# Mutating a minibinder against an unannotated Terrabacteria protein

The target is an unannotated protein from the Terrabacteria group, or possibly one domain of it.

Target sequence: MQVSNIKFCPDTAHLTAGGGNAVELIEKYAARLAHVHLKDFKYATGEFLPLGQGDIDFPGVLAAVRSSGYDSWLMVELDSYDGDPKDAAVISKKHLDALLAE

Starting binder: GRSRRRRVGRYGVAFLADSRFGNAMEFDLPDTGRSFLAEFYYDDGRVVVAVFEVDDDGRPLRRLAERSIDPAEFRRVLEDPDALAAFVRRILQ

This is the structural model for those sequences.
Amino acid sequence: MQVSNIKFCPDTAHLTAGGGNAVELIEKYAARLAHVHLKDFKYATGEFLPLGQGDIDFPGVLAAVRSSGYDSWLMVELDSYDGDPKDAAVISKKHLDALLAE
Amino acid sequence: GRSRRRRVGRYGVAFLADSRFGNAMEFDLPDTGRSFLAEFYYDDGRVVVAVFEVDDDGRPLRRLAERSIDPAEFRRVLEDPDALAAFVRRILQ
């Protein structure tokens, strides 16, 4: 391998918008995850959205993160929101809480 | 925007507004003795890649380049560490 000591910091929405698969990439670099950033993305509109409002397989993402042994921050980000940013945070928290309780 | 921090189950969760960064890869090119950070963010149908040389603590020493690449090249570079190495070596030339 031409590189060594890889650390991968995924952003689920940016990698999906760019044509990557979030679950597959997190699984590929599971032993090397440094910081996990969560954001949703909707294919039909190209929008970055609060968690649960787009098309990203967050159950699959969280299963991959759990399997990796990653035990650090889940950074929930949103570049912009058409409305109050606090509402976007509440939407994402509600969705994430439900997923983590499963 | 303001960061909001809390715990959700076993994870710490922080909410960040106005973030402009996406994915990142930190890595070494061992034959050069140098370490790098590549940041990737989606912008209007393309991916912007910023490449930095970093010190032993991962702190940016300098920006080496910024490139706009298409999604196919983004997937190759992200999915294949040898493609990532080749990408960075072209910048170093």
């Amino acid at each position: 391998m031409q590189v060594s000591n890889i650390k991968f910091c995924p952003d689920t929405a940016h990698l999906t918008a760019g044509g990557g698969n979030a679950v597959e990439l997190i699984e590929k670099y599971a032993a090397r995850l440094a910081h996990v950033h969560l954001k949703d993305f909707k294919y039909a509109t190209g929008e970055f959205l609060p968690l649960g409002q787009g098309d990203i397989d967050f159950p699959g993402v969280l299963a991959a993160v759990r399997s990796s042994g990653y035990d650090s921050w889940l950074m929930v980000e949103l570049d912009s929101y058409d409305g109050d940013p606090k509402d976007a945070a509440v939407i994402s928290k509600k969705h994430l809480d439900a997923l983590l309780a499963e | 925007g303001r960061s909001r921090r809390r715990r959700v189950g076993r994870y710490g969760v922080a909410f960040l507004a106005d973030s402009r960064f996406g994915n990142a890869m930190e890595f070494d090119l061992p034959d050069t003795g140098r370490s790098f950070l590549a940041e990737f963010y989606y912008d209007d149908g393309r991916v912007v890649v910023a490449v930095f040389e970093v010190d032993d603590d991962g702190r940016p020493l300098r920006r080496l380049a910024e490139r706009s690449i298409d999604p196919a090249e983004f997937r190759r570079v992200l999915e294949d560490p040898d493609a990532l190495a080749a990408f960075v070596r072209r910048i170093l030339q």

All structures and binding outcomes here are computed predictions; nothing is measured experimentally.

## Trial 1

Binder Asn23, in strand 3, touches target Asp11 and Leu15 and hydrogen-bonds to Asp11's backbone. Would N23V be a step backward?

No, it is a predicted step forward, and the variant becomes the current lead. Val23 rests against target His14 and Leu15. Valine favors strands, and its nonpolar surface probably suits this patch enough to outweigh the lost hydrogen bond.

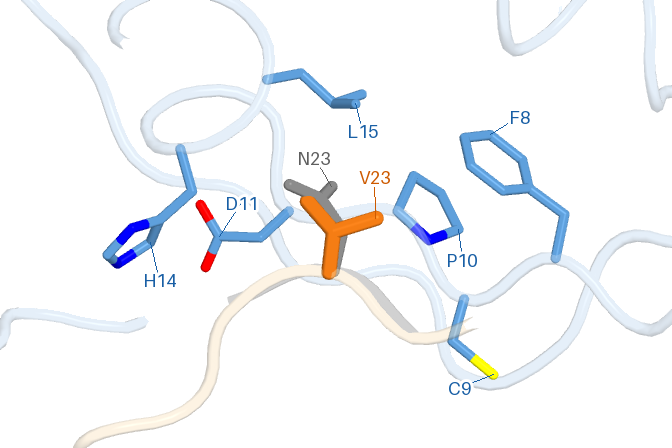
N23V, with the old side chain gray, the new one orange, and target residues including Asp11, His14 and Leu15 blue. Throughout, dashed lines are the polar contacts of just the one model drawn; the discussion ignores those that don't recur across predictions.

## Trial 2

Binder Ala14 touches target Trp73 and Met75, Val23 meets His14 and Leu15, Phe27 covers Val3 and Ile6, and Asp28 hydrogen-bonds to Ser4 and Asn5. Would binding be better or worse after A14G, V23R, F27N and D28E?

Far worse, the prediction says, so the current lead stays. The binder shifts, Gly14 only grazes target Leu74, and the other new residues find no lasting partners. Lost nonpolar packing is a likely cause, though no single mutation can be blamed.

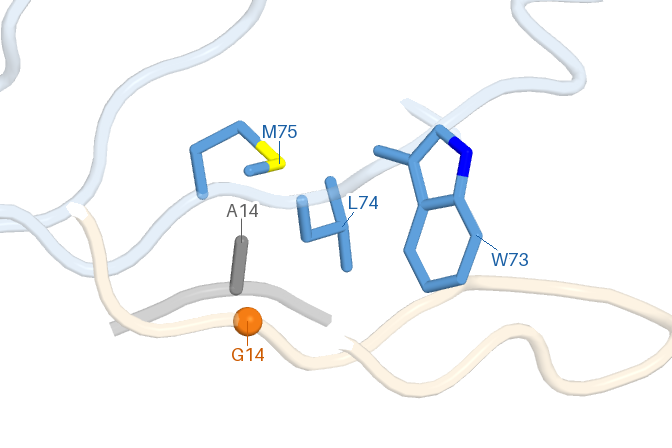
A14G beside target Trp73, Leu74 and Met75.

## Trial 3

Binder Tyr11, in strand 2, lies against target Val65, Tyr70, Asp71, Leu74 and Leu100. How would affinity compare with only Y11F changed?

Predicted affinity is comparable, and tyrosine stays. Phe11 keeps most of those neighbors, trading target Asp71 for Arg66, which suggests the hydroxyl adds little.

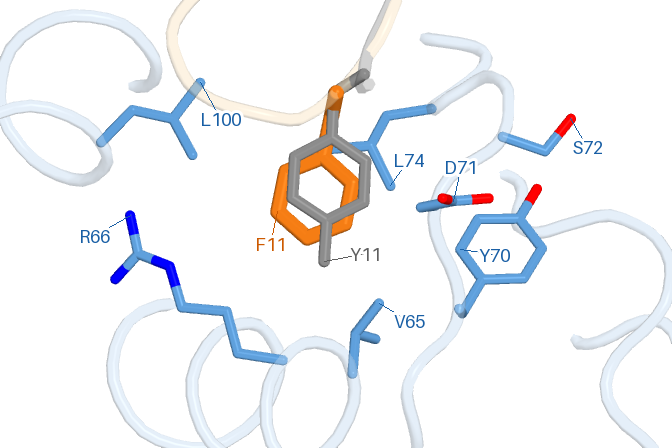
Y11F among target Val65, Arg66, Tyr70, Leu74 and Leu100.

## Trial 4

Binder Ala14 touches target Trp73 and Met75, Gly22 grazes Cys9, Asp11 and His14, Phe27 covers Val3 and Ile6, and Glu79's backbone bonds to Lys28. Are A14G, G22Y, F27L and E79D worth making?

Probably not; binding is predicted to fall, and the set is dropped. Tyr22 scarcely engages, while Asp79 keeps the backbone bond. Gly14 retains strand pairing but loses its packing, and Leu27 reaches only target Val3; either loss could contribute.

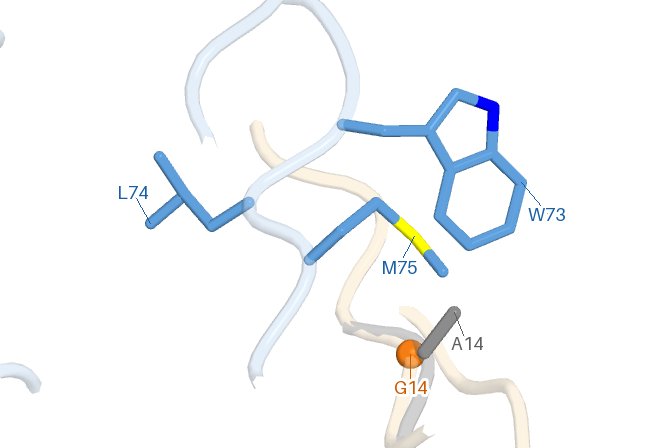
A14G with target Trp73, Leu74 and Met75.

## Trial 5

Binder Gly12, Phe21, Ala24 and Glu79 make backbone hydrogen bonds to target Leu74, His14, Cys9 and Lys28, respectively; Phe21 also touches His37 and Glu77. What is the verdict on G12M, F21N, A24G and E79Y?

Neutral; computed binding is flat, and none is kept. Met12 reaches target Trp73, Asn21 bonds to His37 and Tyr79 to Glu24, while packing against Cys9 and Glu77 disappears. The backbone bonds survive, and the side-chain gains and losses may cancel.

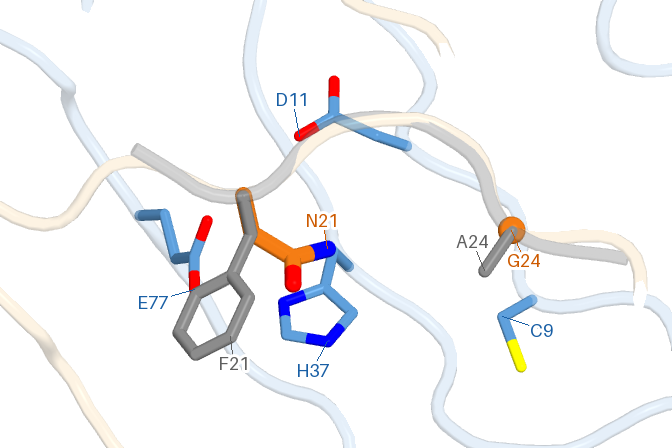
F21N and A24G with target Cys9, Asp11, His37 and Glu77.

## Trial 6

Binder Arg10, in a loop, only brushes target Asp71. Does binding drop with R10P?

No, it is predicted to hold steady, and arginine stays. Pro10 meets target Trp73, but hydrogen bonds elsewhere to target Leu78 and Gly19 vanish, perhaps offsetting that gain.

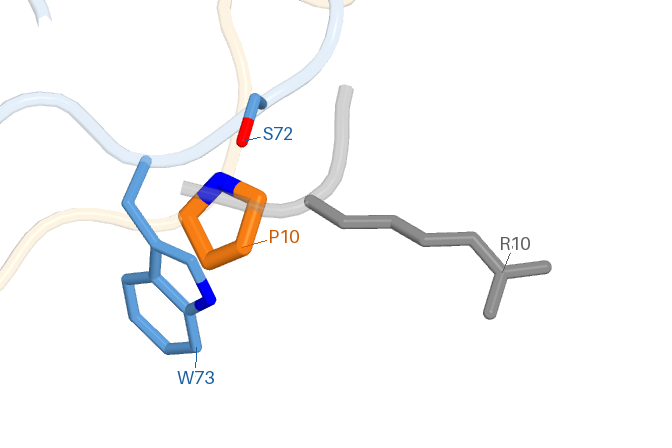
R10P near target Ser72 and Trp73, with the old binder laid onto the new pose.

## Trial 7

Binder Arg7 and Val8 have no stable target partners, Leu29 skims target Gln2 and Val3, and Arg75 bonds to target Gly19's backbone. Would R7M, V8Q, L29Y and R75Y be a step backward?

Yes, predicted binding worsens sharply, and the set is discarded. The variant cannot be placed reliably on the target, so contacts cannot explain the loss.

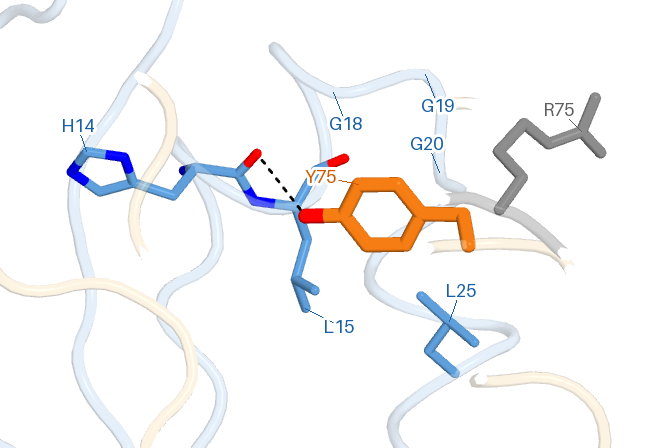
R75Y with target Gly18, Gly19, Gly20 and Leu25.

## Trial 8

Binder Arg20 sits in a loop without a consistent target contact. Would the binder do better or worse after R20N?

Neither; expected binding is similar, and arginine remains. Asn20 hydrogen-bonds to target His14 and Lys39 and touches Asp79. Binder Phe21 loses its own bond to His14, so the exchange may be roughly even.

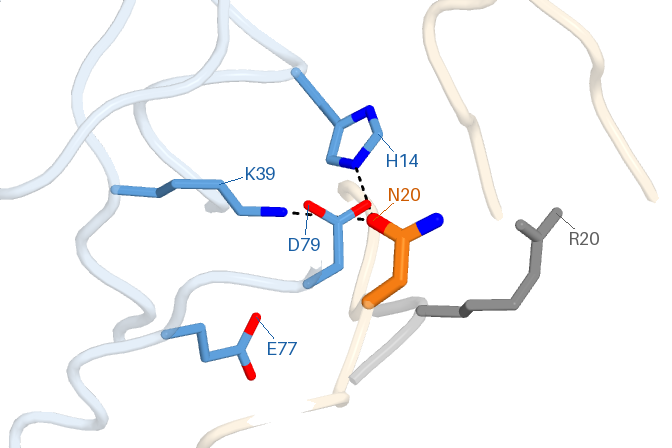
R20N near target His14, Lys39, Glu77 and Asp79.

## Trial 9

Binder Ala14 and Leu16 pair with the target's Leu74 to Leu78 stretch, Arg75 bonds to target Gly19, and Val8 lacks a regular partner. How would a version with V8I, A14V, L16F and R75V compare?

Modelled affinity is roughly unchanged, so the current lead stands. Val14 keeps the bond to target Val76, Phe16 touches Glu77 and Val75 touches Gly19, but several backbone bonds go. New packing, including Ile8 against target Arg66, may compensate.

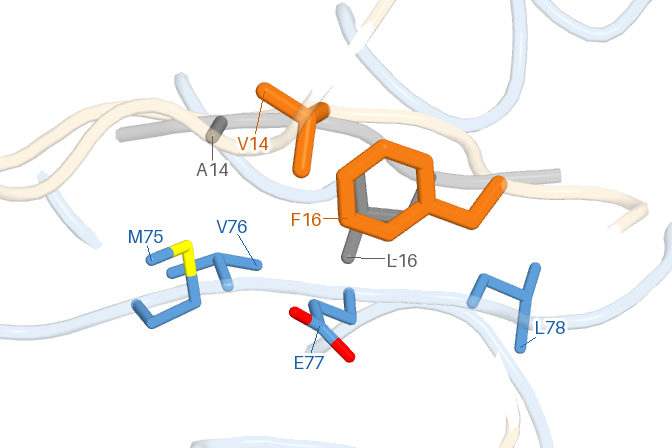
L16F and A14V along target Met75 to Leu78, with the old binder laid onto the new pose.

## Trial 10

Binder Arg6 and Val8, in strand 1, make no lasting contacts. Binder Phe15 touches target Val76, Ala89, Ser92 and Lys93, and Phe21 meets His14, His37 and Glu77. Are R6Y, V8S, F15I and F21H worth it?

Probably, yes. A gain is predicted, and all four join the current lead. Tyr6 leans on target Lys93, Tyr6 and Ser8 hydrogen-bond to Asp97, and Ile15 retains Ala89 and Lys93. His21 adds bonds to target Lys39 and Glu77, while binder Arg20 forms a salt bridge with Asp79. Giving the target's acidic residues polar partners plausibly helps, though the credit cannot be divided.

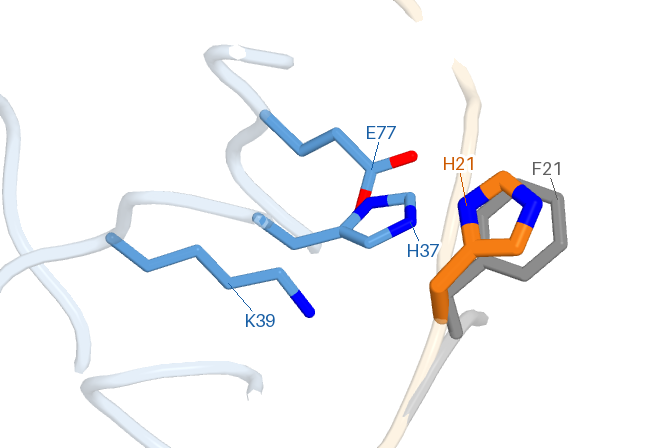
F21H beside target His37, Lys39 and Glu77.

## Trial 11

Binder Asp82, in helix 2, just reaches target Met1 and Gln2. What verdict does D82Q earn?

Neutral; predicted binding is level, and aspartate stays. Gln82 only grazes target Met1, so this position seems peripheral. Binder Arg20's salt bridge disappears without evident cost.

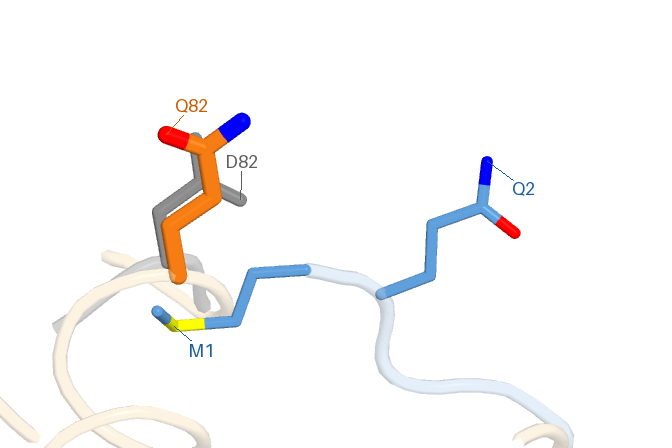
D82Q near target Met1 and Gln2.

## Trial 12

Binder Val23 now nestles against target Asp11, His14 and Leu15. Does binding drop with V23K?

Yes, it is predicted to drop steeply, and valine stays. Lys23 merely skims target Cys9, Pro10 and Asp11, and binder His21 loses its bonds to His14 and Lys39. A long, charged side chain apparently fits poorly here, even with an aspartate nearby.

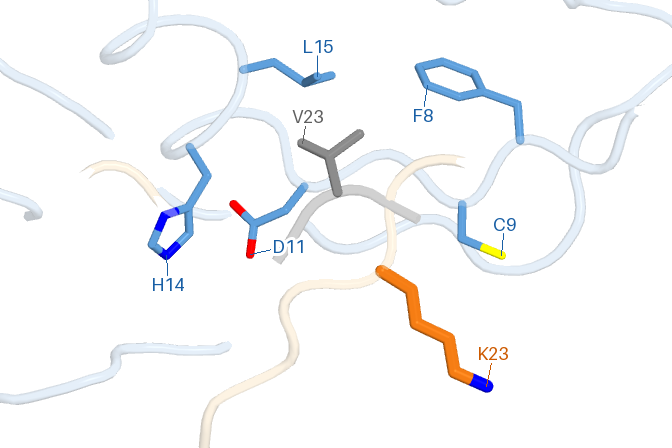
V23K among target Cys9, Asp11, His14 and Leu15.

## Trial 13

Binder Ile15 touches target Ala89 and Lys93, Leu16 meets Met75 and Glu77, Tyr42 covers Ala17 and Gly18, and Ala85 touches Gln2. Would I15L, L16G, Y42F and A85K set the binder back?

Yes, computed binding worsens, and none is retained. Leu15 contacts target Val76 and Lys93, Phe42 preserves tyrosine's contacts, and Lys85 leaves Gln2. Gly16 loses its packing, a plausible contributor alongside bonds lost by binder His21.

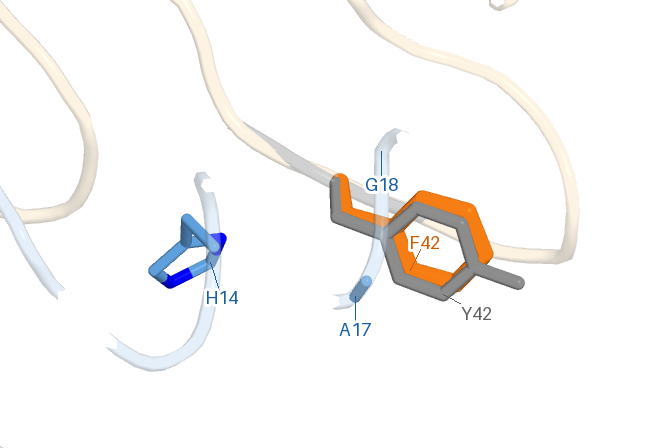
Y42F beside target His14, Ala17 and Gly18.

## Trial 14

Binder Arg20 pairs with target Asp79, Phe27 covers Val3 and Ile6, Tyr42 rests on Ala17 and Gly18, and Pro71 brushes Gly18. Is binding better or worse after R20V, F27I, Y42H and P71L?

Worse, by prediction, so the current lead holds. Val20 cannot form the salt bridge, Ile27 loses target Ile6, and His42 gives up Gly18, which Leu71 now contacts. Replacing two large aromatic side chains may cost more than leucine restores.

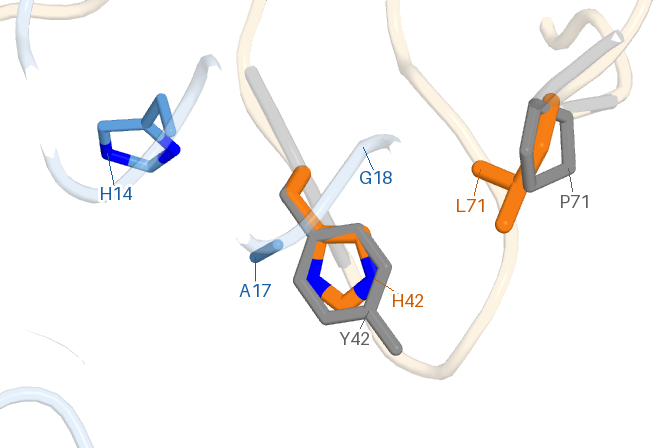
Y42H and P71L with target His14, Ala17 and Gly18.

## Trial 15

Binder Pro30, in the loop after strand 3, touches target Val3. How would affinity compare with P30L alone?

It is predicted to be about the same, and proline stays. Leu30 contacts target Gln2 instead and pairs with its backbone, seemingly an even trade.

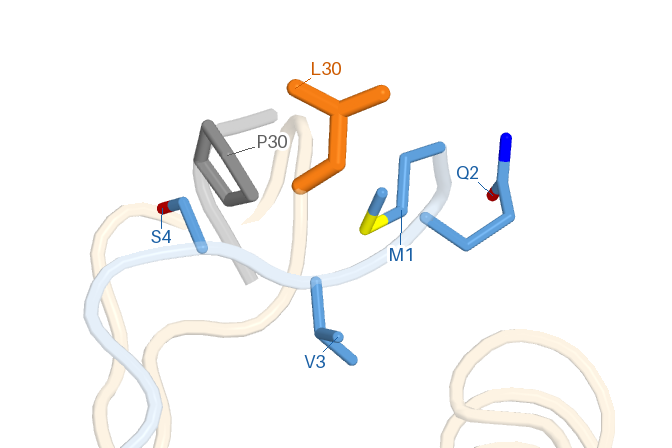
P30L alongside target Met1 to Ser4.

## Trial 16

Binder Ser19, in a loop, hydrogen-bonds to target Glu77. Is S19N worthwhile?

Not for binding; no change is expected, and serine remains. Asn19 touches Glu77 without that bond. Added packing elsewhere against target Met75 and Val76 may make up the difference.

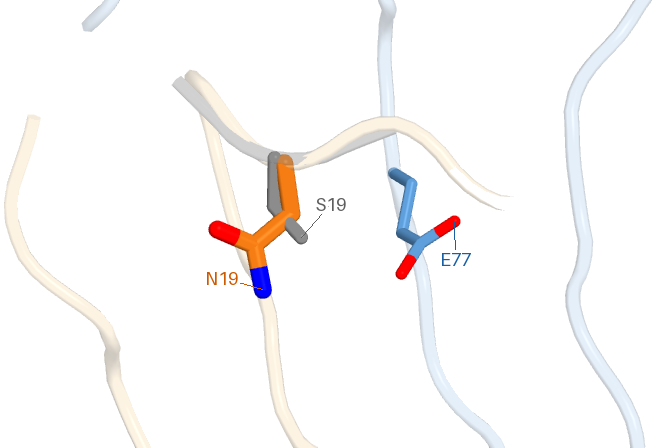
S19N beside target Glu77.

## Trial 17

Binder Asp28, in strand 3, pairs with target Ser4's backbone and hydrogen-bonds to Asn5. What is the verdict on D28L?

Neutral; modelled binding is flat, and aspartate stays. Leu28 keeps the backbone pairing but loses the bond to Asn5, which therefore seems dispensable.

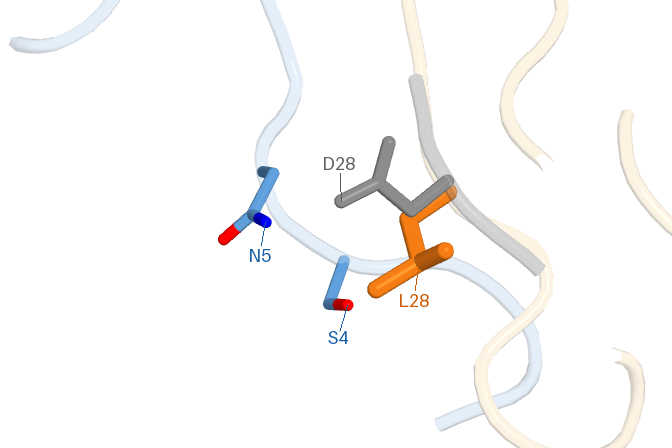
D28L beside target Ser4 and Asn5.

## Trial 18

Binder Arg5 touches target Trp73, Tyr6 meets Lys93 and Asp97, His21 bonds to His14, Lys39 and Glu77, and Arg75 covers Gly19 and Gly20. Does binding drop with R5W, Y6K, H21Y and R75H?

Yes, a drop is predicted, and the set is rejected. Trp5 gains packing around target Leu74, but Lys6 disengages, Tyr21 keeps only the His14 bond, and His75 hardly reaches the glycines. Lost hydrogen bonds to target Asp97, Lys39 and Glu77 may outweigh the gain.

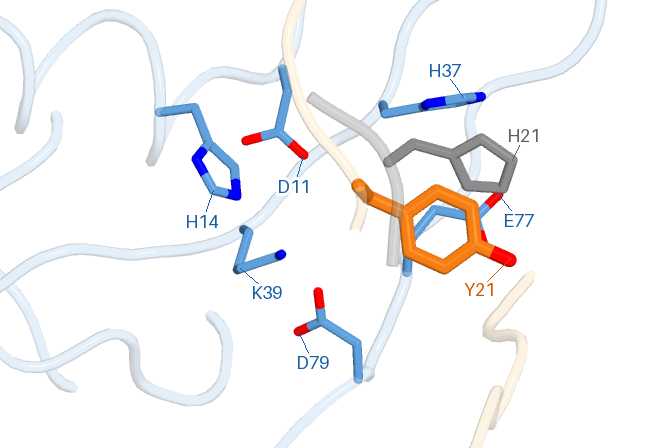
H21Y among target His14, His37, Lys39 and Glu77.

## What does this target want from a binder?

The best design comes from trial 10. It carries R6Y, V8S, F15I, F21H and N23V and is predicted to bind far better than the start.

Final binder: GRSRRYRSGRYGVAILADSRHGVAMEFDLPDTGRSFLAEFYYDDGRVVVAVFEVDDDGRPLRRLAERSIDPAEFRRVLEDPDALAAFVRRILQ

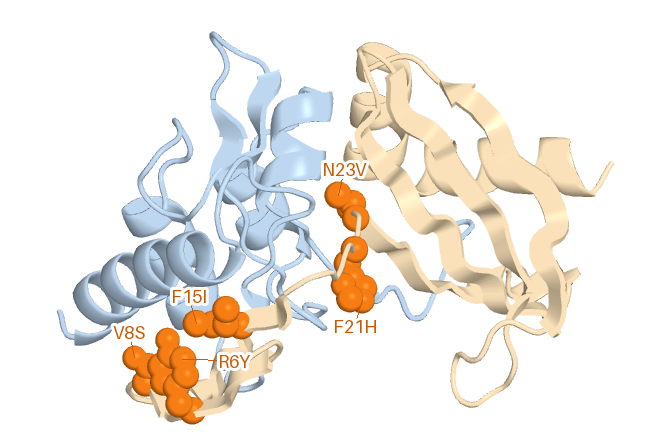
The final complex, with the target pale blue, the binder pale orange, and side chains that differ from the start as orange spheres.

The predictions favor a binder whose strand 2 pairs with target Leu74 and Val76, and whose strand 3 pairs with Ser4, Lys7 and Cys9. The clearest side-chain preference is at binder position 23, where compact, nonpolar valine beats asparagine and lysine fares far worse than valine.

Grouped mutations give less certain guidance. They favor hydrogen-bonding side chains at binder positions 6 and 8, facing target Asp97, and histidine at 21, facing Glu77. Binder Phe27 seems worth preserving against target Val3 and Ile6, since every set replacing it lowers predicted binding. At binder position 11, tyrosine or phenylalanine serves.

The predictions discourage long, positive side chains at binder position 23 and, more tentatively, glycine at 14 or 16. The single mutations tried at binder positions 10, 19, 20, 28, 30 and 82 make little predicted difference, even when they create new contacts.